Biochemist: The target is a sporulation protein from Oscillospiraceae, possibly one domain of it: MNKRNKDGGGFLRDFDCRQPVIEFTGNRNAVIYGCKGVAEYGEDVIRVNTGSLIVSFFGKNLELKSLNTTTLEIGGFINDVQFTY

The starting binder is an antibody Fv with these heavy and light chains: VH: DVQLQESGPSLVKPSQTLSLTCSVTGDTIPVNLYSWIRKFPGNRLEYMGYVLGEVQTDYNPSLKSRISITRDTSKNQYYLDLNSVTTEDTATYYCANRGVRYWGQGTLVTVSA VL: DIVLTQSPATLSVTPGNSVSLSCRASQSIDNYLHWYQQKSHESPRLLIKYASQRVSGIPSRFSGSGSGTDFTLSINSVETEDFGMYFCQQRLNLLGTFGGGTKLEIK

Folding the sequences together gives this model.
């Protein structure tokens, strides 16, 4: 979200122009761009640190299909996604 | 089925480097998490560190100055190097994968003069 | 640093009786806590993941509960094969620390 004070109310102090992008192919594949690392890696839960928040993937037979310094790909049955700070 | 086997010397002299190998069979996951854990004689466990794929590695802060965990994907092997050992490093060393779900048998390493 | 304190350090029980083992975290770890069993001369094995989820193949007499900072592993009707060490591990991050362990021994 790139919202540059369109509401005119408060000054945006820490607007993060670099947001993670998550692309889903159904509920069987997700690609995350802009990740900082993996916080948890299991068959039922994969948690990804994106810097500003943690993205948690819940499901069955989860696995990392690929991983580099900024991007990761998750496969398996994705049942739920949660965002925490 | 995933199987892990630790190998290396059972006796190491103080000040030397302890080097262990974890050989893995049956693991088909493209990106895997491999960890080293040790159990001291007093039955305490210590998580030593991990390697995730080829890009994410981290170590227990108490060991960070002298530990290295590496891999050779062509051999399906993972390595632990612990430098400058003392008798306090005497322990049973385990390798584990998938967030410590599967464990090797462990190998006892004694550090003594 | 997340410290896990397990109590009691040693628990003596007659087979057939039930026991509860405690793990307390120094800060909230939600449900990111695992329980392990290690019998003599064996490798640790995972019993309970995410505080309460029993791993496939683990007998139903094992159960876990708790969240936040206080966690309990319960064993109903302890059997002779259950004696050994029990460890909790936090998994809020990949450098998961372990508790000091509880030794379950025959009374």
């Amino acid at each position: 979200m790139n919202k540059r004070n369109k509401d005119g109310g408060g000054f945006l102090r820490d607007f993060d122009c670099r947001q993670p992008v998550i692309e889903f192919t159904g509920n069987r594949n997700a690609v995350i761009y802009g990740c900082k690392g993996v916080a948890e890696y299991g068959e039922d839960v994969i948690r990804v640190n994106t810097g500003s928040l943690i993205v948690s993937f819940f499901g069955k037979n989860l696995e990392l299909k690929s991983l580099n310094t900024t991007t990761l790909e998750i496969g398996g049955f994705i049942n739920d996604v949660q965002f925490t700070y | 089925d995933v199987q892990l086997q630790e190998s290396g010397p059972s006796l190491v002299k103080p000040s030397q480097t302890l080097s262990l190998t974890c050989s893995v069979t049956g693991d088909t996951i493209p990106v895997n998490l491999y960890s080293w854990i040790r159990k001291f004689p007093g039955n305490r466990l210590e998580y030593m560190g991990y390697v995730l794929g080829e890009v994410q590695t981290d170590y227990n802060p108490s060991l960070k100055s002298r530990i290295s965990i590496t891999r050779d994907t062509s051999k399906n092997q993972y390595y632990l190097d612990l430098n400058s050992v003392t008798t306090e490093d005497t322990a049973t060393y385990y390798c584990a994968n998938r967030g410590v779900r599967y464990w090797g048998q462990g190998t006892l390493v004694t550090v003594s003069a | 640093d997340i410290v896990l304190t397990q109590s009691p350090a040693t628990l003596s029980v007659t087979p057939g009786n039930s026991v509860s083992l405690s793990c307390r975290a120094s800060q909230s770890i939600d449900n990111y806590l695992h329980w392990y069993q290690q019998k003599s001369h064996e490798s640790p094995r995972l019993l309970i993941k995410y505080a309460s989820q029993r791993v496939s193949g683990i007998p139903s007499r094992f159960s876990g509960s708790g969240s936040g900072t206080d966690f309990t592993l319960s064993i109903n009707s302890v059997e002779t094969e259950d004696f050994g060490m029990y460890f909790c591990q936090q998994r809020l991050n990949l450098l998961g620390t372990f508790g000091g362990g509880t030794k379950l021994e025959i009374k």

Where do they meet?

Structural biologist: On target strands and loops around G37 to R47 and L62 to T69. The heavy chain covers a hydrophobic patch of target V38, Y41, L64 and L67, while arginines and a lysine meet the target's acidic E40, E43 and D44. Numbering is sequential along each chain, and antibody residues are marked heavy or light. All structures and changes in binding here are predictions, not measurements.

Biochemist: With the start as our reference, what does light R91N do?

Structural biologist: Predicted affinity is about unchanged. The arginine's salt bridge to target E40 goes, and asparagine only grazes that residue. Contacts gained elsewhere, including light K49 with target E43, may compensate. The reference stays.

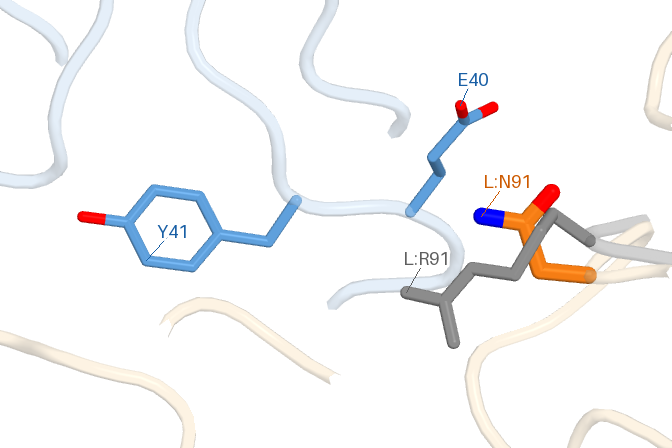
Light R91N beside target E40 and Y41, with the old side chain gray, the new one orange and target residues blue. Only one of the repeated predictions is pictured each time, with dashes for its possible hydrogen bonds; the description keeps to bonds found in a majority of the models.

Biochemist: And light K49V, in the framework?

Structural biologist: It is computed to be roughly neutral and is not kept. Lysine pairs with target D44, whereas valine makes no lasting contact, so that salt bridge seems dispensable.

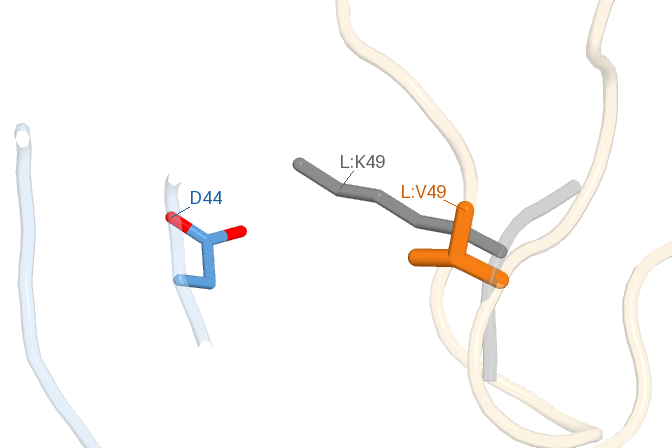
Light K49V beside target D44.

Biochemist: What about heavy G99Y + heavy Y102E + light Y32E?

Structural biologist: This variant performs about like the reference in silico and is set aside. Unlike glycine, heavy Y99 lies against target Y41 to E43 and hydrogen-bonds to the L62 backbone. Heavy 102 stays out of contact. Light E32 replaces a hydrogen bond to target R47 with a salt bridge, but sits near the like-charged E40. Other light-chain hydrogen bonds disappear, so gains and losses may cancel.

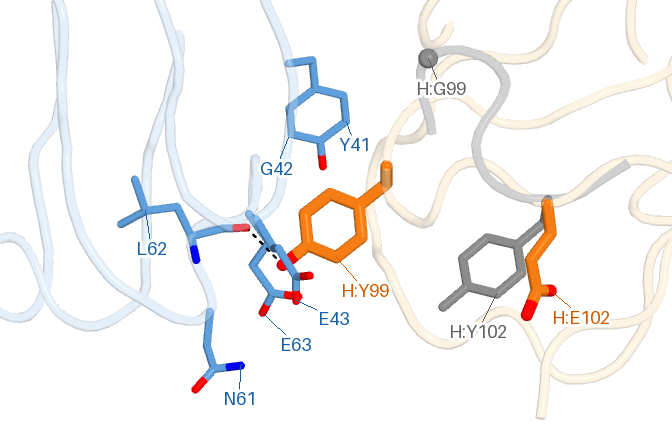
Heavy G99Y + heavy Y102E with target Y41 to E43 and N61 to E63, the old binder laid onto the new pose.

Biochemist: How does heavy Q56G + light R91H + light L92K fare?

Structural biologist: Predicted affinity decreases sharply, and no reliable pose emerges. In the reference, heavy Q56 hydrogen-bonds to the target V38 backbone, light R91 pairs with target E40, and the light L92 backbone bonds to target R47. Glycine cannot supply glutamine's bond, but no single swap can be blamed.

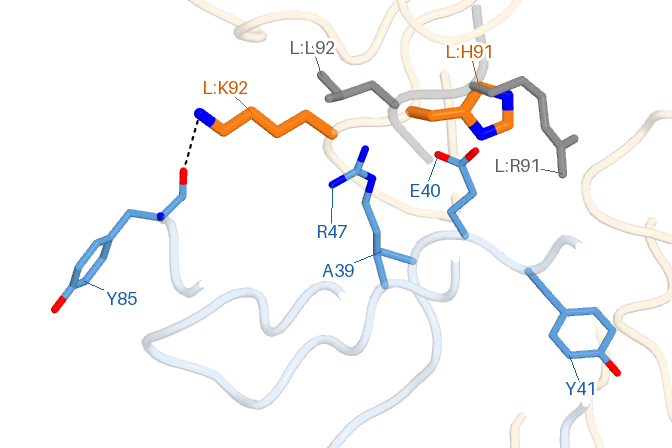
Light R91H + light L92K with target A39, E40, Y41 and R47.

Biochemist: And heavy V55T + heavy Q56R + light L94V?

Structural biologist: It underperforms badly in silico, with its placement uncertain. Originally heavy V55 rests on target L67 to T69, heavy Q56 on G37 and V38, and light L94 on V38 to E40. Added polarity and charge may suit this largely nonpolar surface poorly.

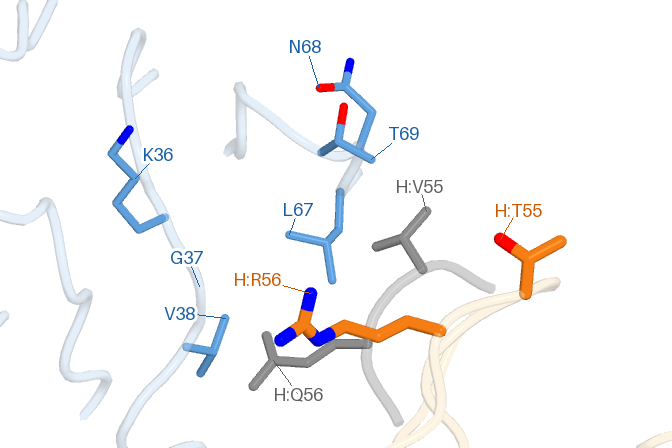
Heavy Q56R + heavy V55T with target K36 to V38 and L67 to T69, the variant laid onto the earlier design's pose.

Biochemist: What happens with heavy P30K + heavy L52I + heavy V100L?

Structural biologist: Predicted affinity increases, and this becomes the reference. Heavy I52 keeps leucine's contacts with target V38, Y41 and L67 but leaves L64. Heavy K30 loses proline's contact with target K65, and heavy 100 remains off the interface. Elsewhere, heavy I29 reaches target E63 and heavy R98 reaches G42, while light R91 loses its salt bridge. Isoleucine may fit the hydrophobic patch better, though its effect is not isolated.

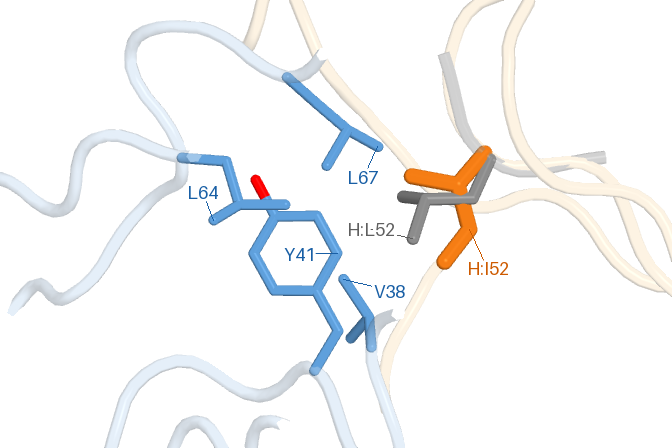
Heavy L52I among target V38, Y41, L64 and L67.

Biochemist: From there, heavy V31F + heavy R98M + light H34Y?

Structural biologist: The set is predicted to weaken binding greatly, leaving no dependable pose. Heavy V31 nestles against target L64 and S66, where phenylalanine may be too bulky. Heavy R98 hydrogen-bonds to the target backbone at G42 and L62, which methionine's side chain cannot mimic. Light H34 has no stable contact to lose.

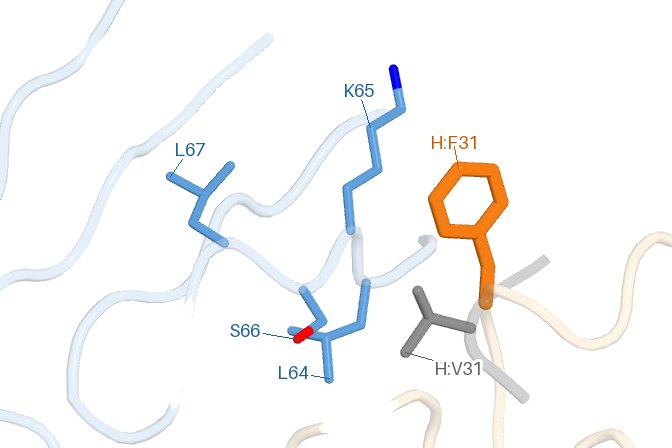
Heavy V31F beside target L64 to L67.

Biochemist: What about light Y32R alone?

Structural biologist: It outperforms the reference in silico and replaces it. Tyrosine simply lies against target R47. Arginine keeps that packing and adds a salt bridge to target E40, which plausibly outweighs having another positive charge close by.

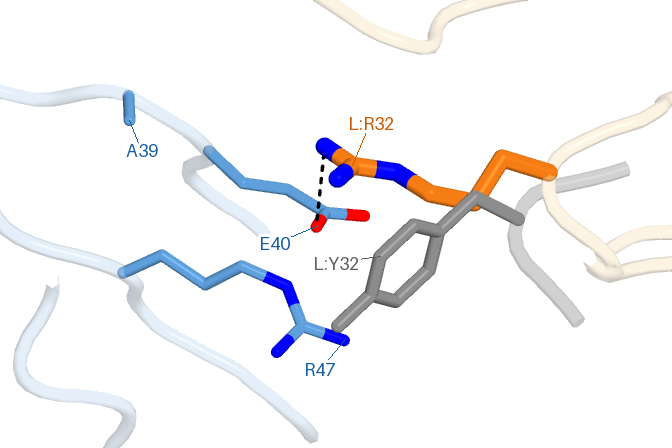
Light Y32R with target A39, E40 and R47.

Biochemist: And heavy L33K + heavy G99E + light R32A?

Structural biologist: That is computed to be strongly unfavorable. Heavy K33 largely gives up leucine's packing on target Y41, and light A32 loses target E40 and R47. Heavy E99 gains contact with target G42 and the E43 backbone, but heavy R98 stops packing on those residues. The losses probably add up.

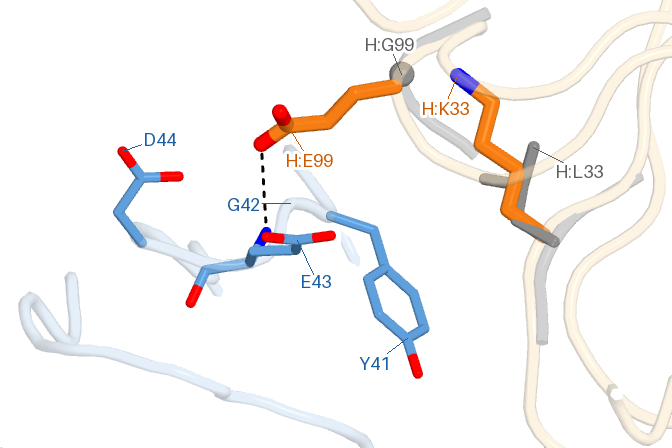
Heavy G99E + heavy L33K beside target Y41 to D44.

Biochemist: What does heavy I29H do?

Structural biologist: Predicted affinity decreases. Both isoleucine and histidine rest against target E63, so the contacts do not explain the difference.

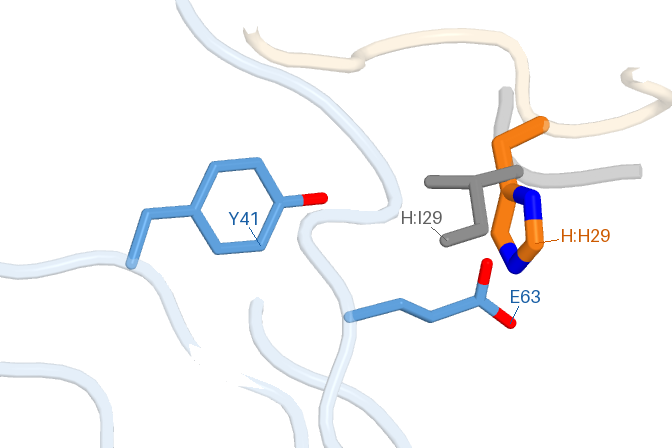
Heavy I29H with target Y41 and E63.

Biochemist: How about heavy V31I + heavy I52Y + heavy V55F?

Structural biologist: It underperforms by a wide margin in silico and cannot be placed with confidence. The original side chains all meet target L67. Each replacement is larger, so crowding of the hydrophobic patch is a reasonable guess.

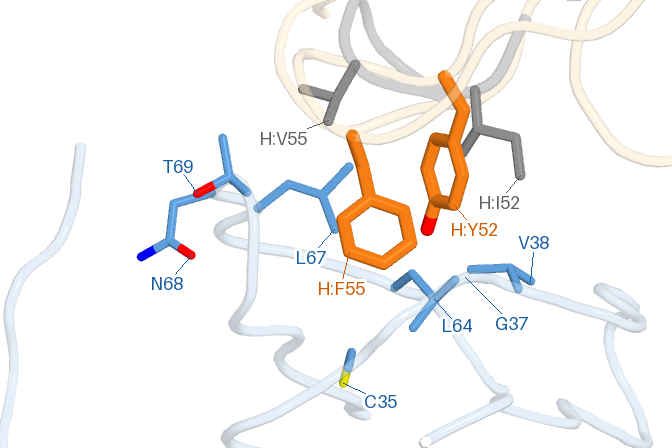
Heavy V55F + heavy I52Y with target G37, V38, L64 and L67 to T69.

Biochemist: And heavy I52M by itself?

Structural biologist: This swap is predicted to weaken binding markedly. Methionine still touches target V38 and Y41 but trades L67 for L64. Although new contacts form nearby, heavy V31 loses its hydrogen bond to target Y41, and heavy R98 loses its Y41 packing and G42 bond. Shape appears to matter here as well as hydrophobicity.

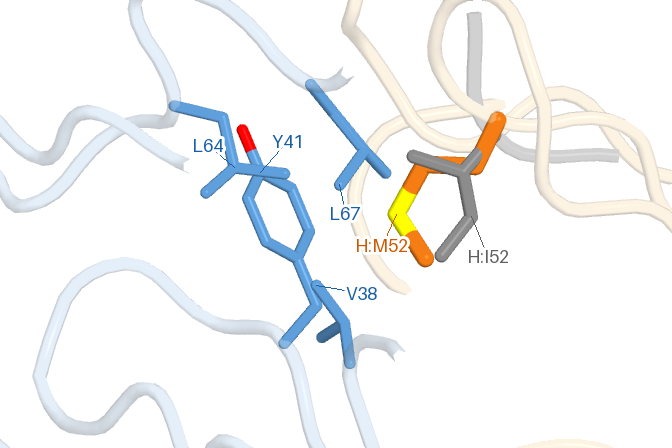
Heavy I52M among target V38, Y41, L64 and L67.

Biochemist: What comes of heavy N32H + heavy V55G + heavy R98P?

Structural biologist: Predicted affinity decreases steeply, with no trustworthy pose. Heavy N32 only brushes target Y41 in the reference. Glycine removes the heavy V55 side chain that covers target L67, and proline cannot make heavy R98's bonds to the target backbone. Either loss, or altered loop shape, could contribute.

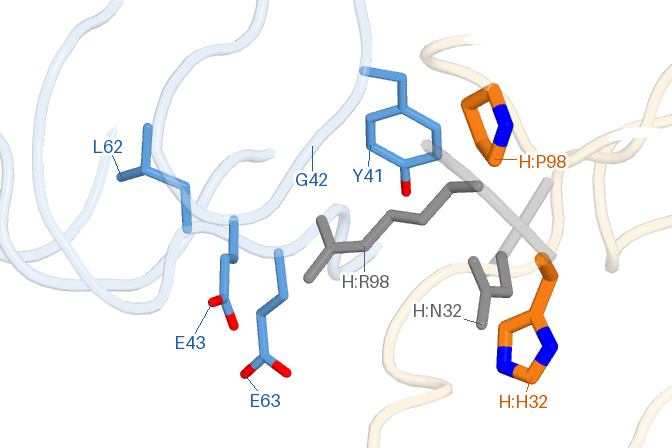
Heavy R98P + heavy N32H with target Y41 to E43, L62 and E63.

Biochemist: And heavy L33F + heavy I52R + light L94K?

Structural biologist: The combination is computed to be highly unfavorable, and its pose is unresolved. In the reference, heavy L33 touches target Y41, heavy I52 the hydrophobic patch, and light L94 target A39. Burying charges at the latter positions is probably costly, though the phenylalanine may matter too.

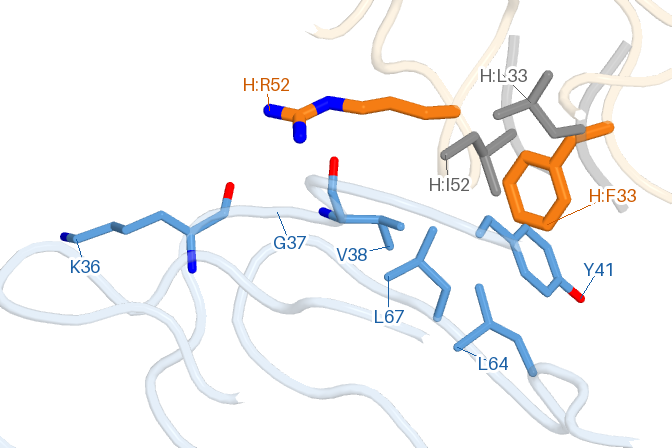
Heavy I52R + heavy L33F with target V38, Y41, L64 and L67, the variant laid onto the earlier design's pose.

Biochemist: What about heavy K30P + heavy N32P + light Q53T?

Structural biologist: It is predicted to strengthen binding and becomes the reference. Restored heavy P30 sits against target E63 and K65, whereas lysine hardly reached the surface. Heavy 32 still only skims target Y41, and light 53 stays out of contact. Between the prolines, heavy V31 gains a backbone hydrogen bond with target L64. They may steady the loop, but the swaps cannot be credited separately.

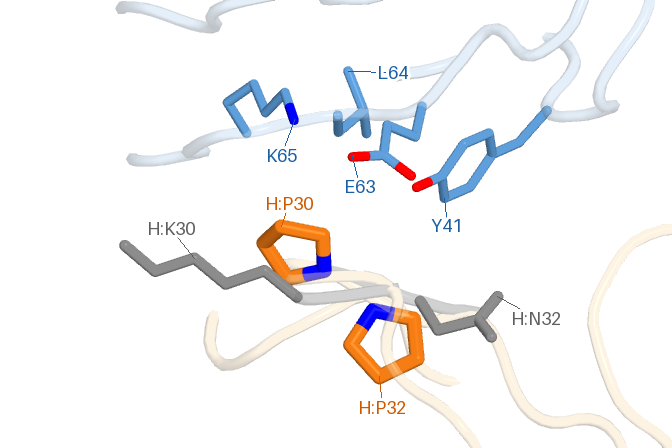
Heavy K30P + heavy N32P with target Y41 and E63 to K65.

Biochemist: How does light Y50H compare?

Structural biologist: Predicted affinity holds about level, so tyrosine stays. Tyrosine hydrogen-bonds to target E40 and leans on E40 and V45. Histidine bonds to target D44 instead, apparently an even trade.

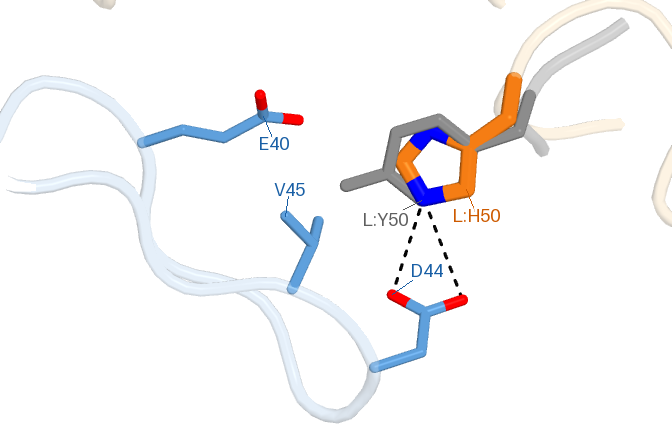
Light Y50H with target E40, D44 and V45.

Biochemist: And light L94I?

Structural biologist: It is essentially neutral in silico and is not adopted. Both isomers cover target A39 and E40.

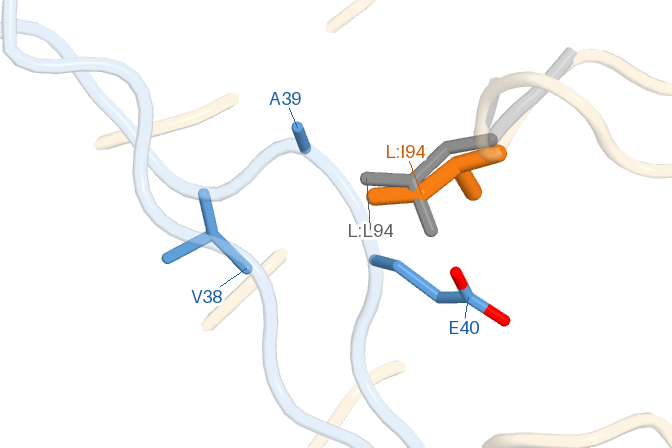
Light L94I beside target V38 to E40, the old binder laid onto the new pose.

Biochemist: Which design is best overall?

Structural biologist: The one carrying heavy N32P + heavy L52I + heavy V100L + light Y32R + light Q53T. It far outperforms the start in silico, with a confidently predicted interface: VH: DVQLQESGPSLVKPSQTLSLTCSVTGDTIPVPLYSWIRKFPGNRLEYMGYVIGEVQTDYNPSLKSRISITRDTSKNQYYLDLNSVTTEDTATYYCANRGLRYWGQGTLVTVSA VL: DIVLTQSPATLSVTPGNSVSLSCRASQSIDNRLHWYQQKSHESPRLLIKYASTRVSGIPSRFSGSGSGTDFTLSINSVETEDFGMYFCQQRLNLLGTFGGGTKLEIK

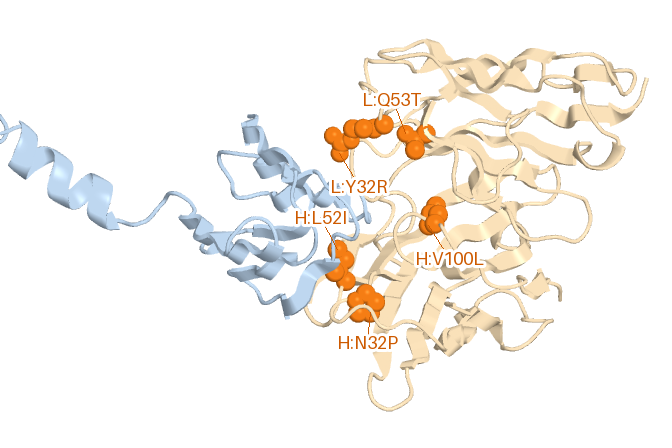
The final complex, target pale blue and binder pale orange, with side chains that differ from the start as orange spheres.

Biochemist: So what does this target want from a binder?

Structural biologist: The predictions favor compact, branched hydrophobic side chains on the patch around target V38, Y41, L64 and L67, supplied by heavy V31, L33, I52 and V55. Around it, they favor hydrogen bonds to the target backbone from heavy Q56, heavy R98 and the backbone of heavy V31, here flanked by prolines. Much of that evidence comes from combined swaps.

At the charged edge, arginine is preferred over tyrosine at light 32, although its salt bridge to target E40 is absent from the final model. Light 49, 50 and 91 each tolerate the single swap tried, and light 94 accepts leucine or isoleucine.

The predictions argue against methionine at heavy 52 and histidine at heavy 29. Less directly, they argue against adding bulk or charge over the hydrophobic patch, or removing the side chains that bond to the target's backbone.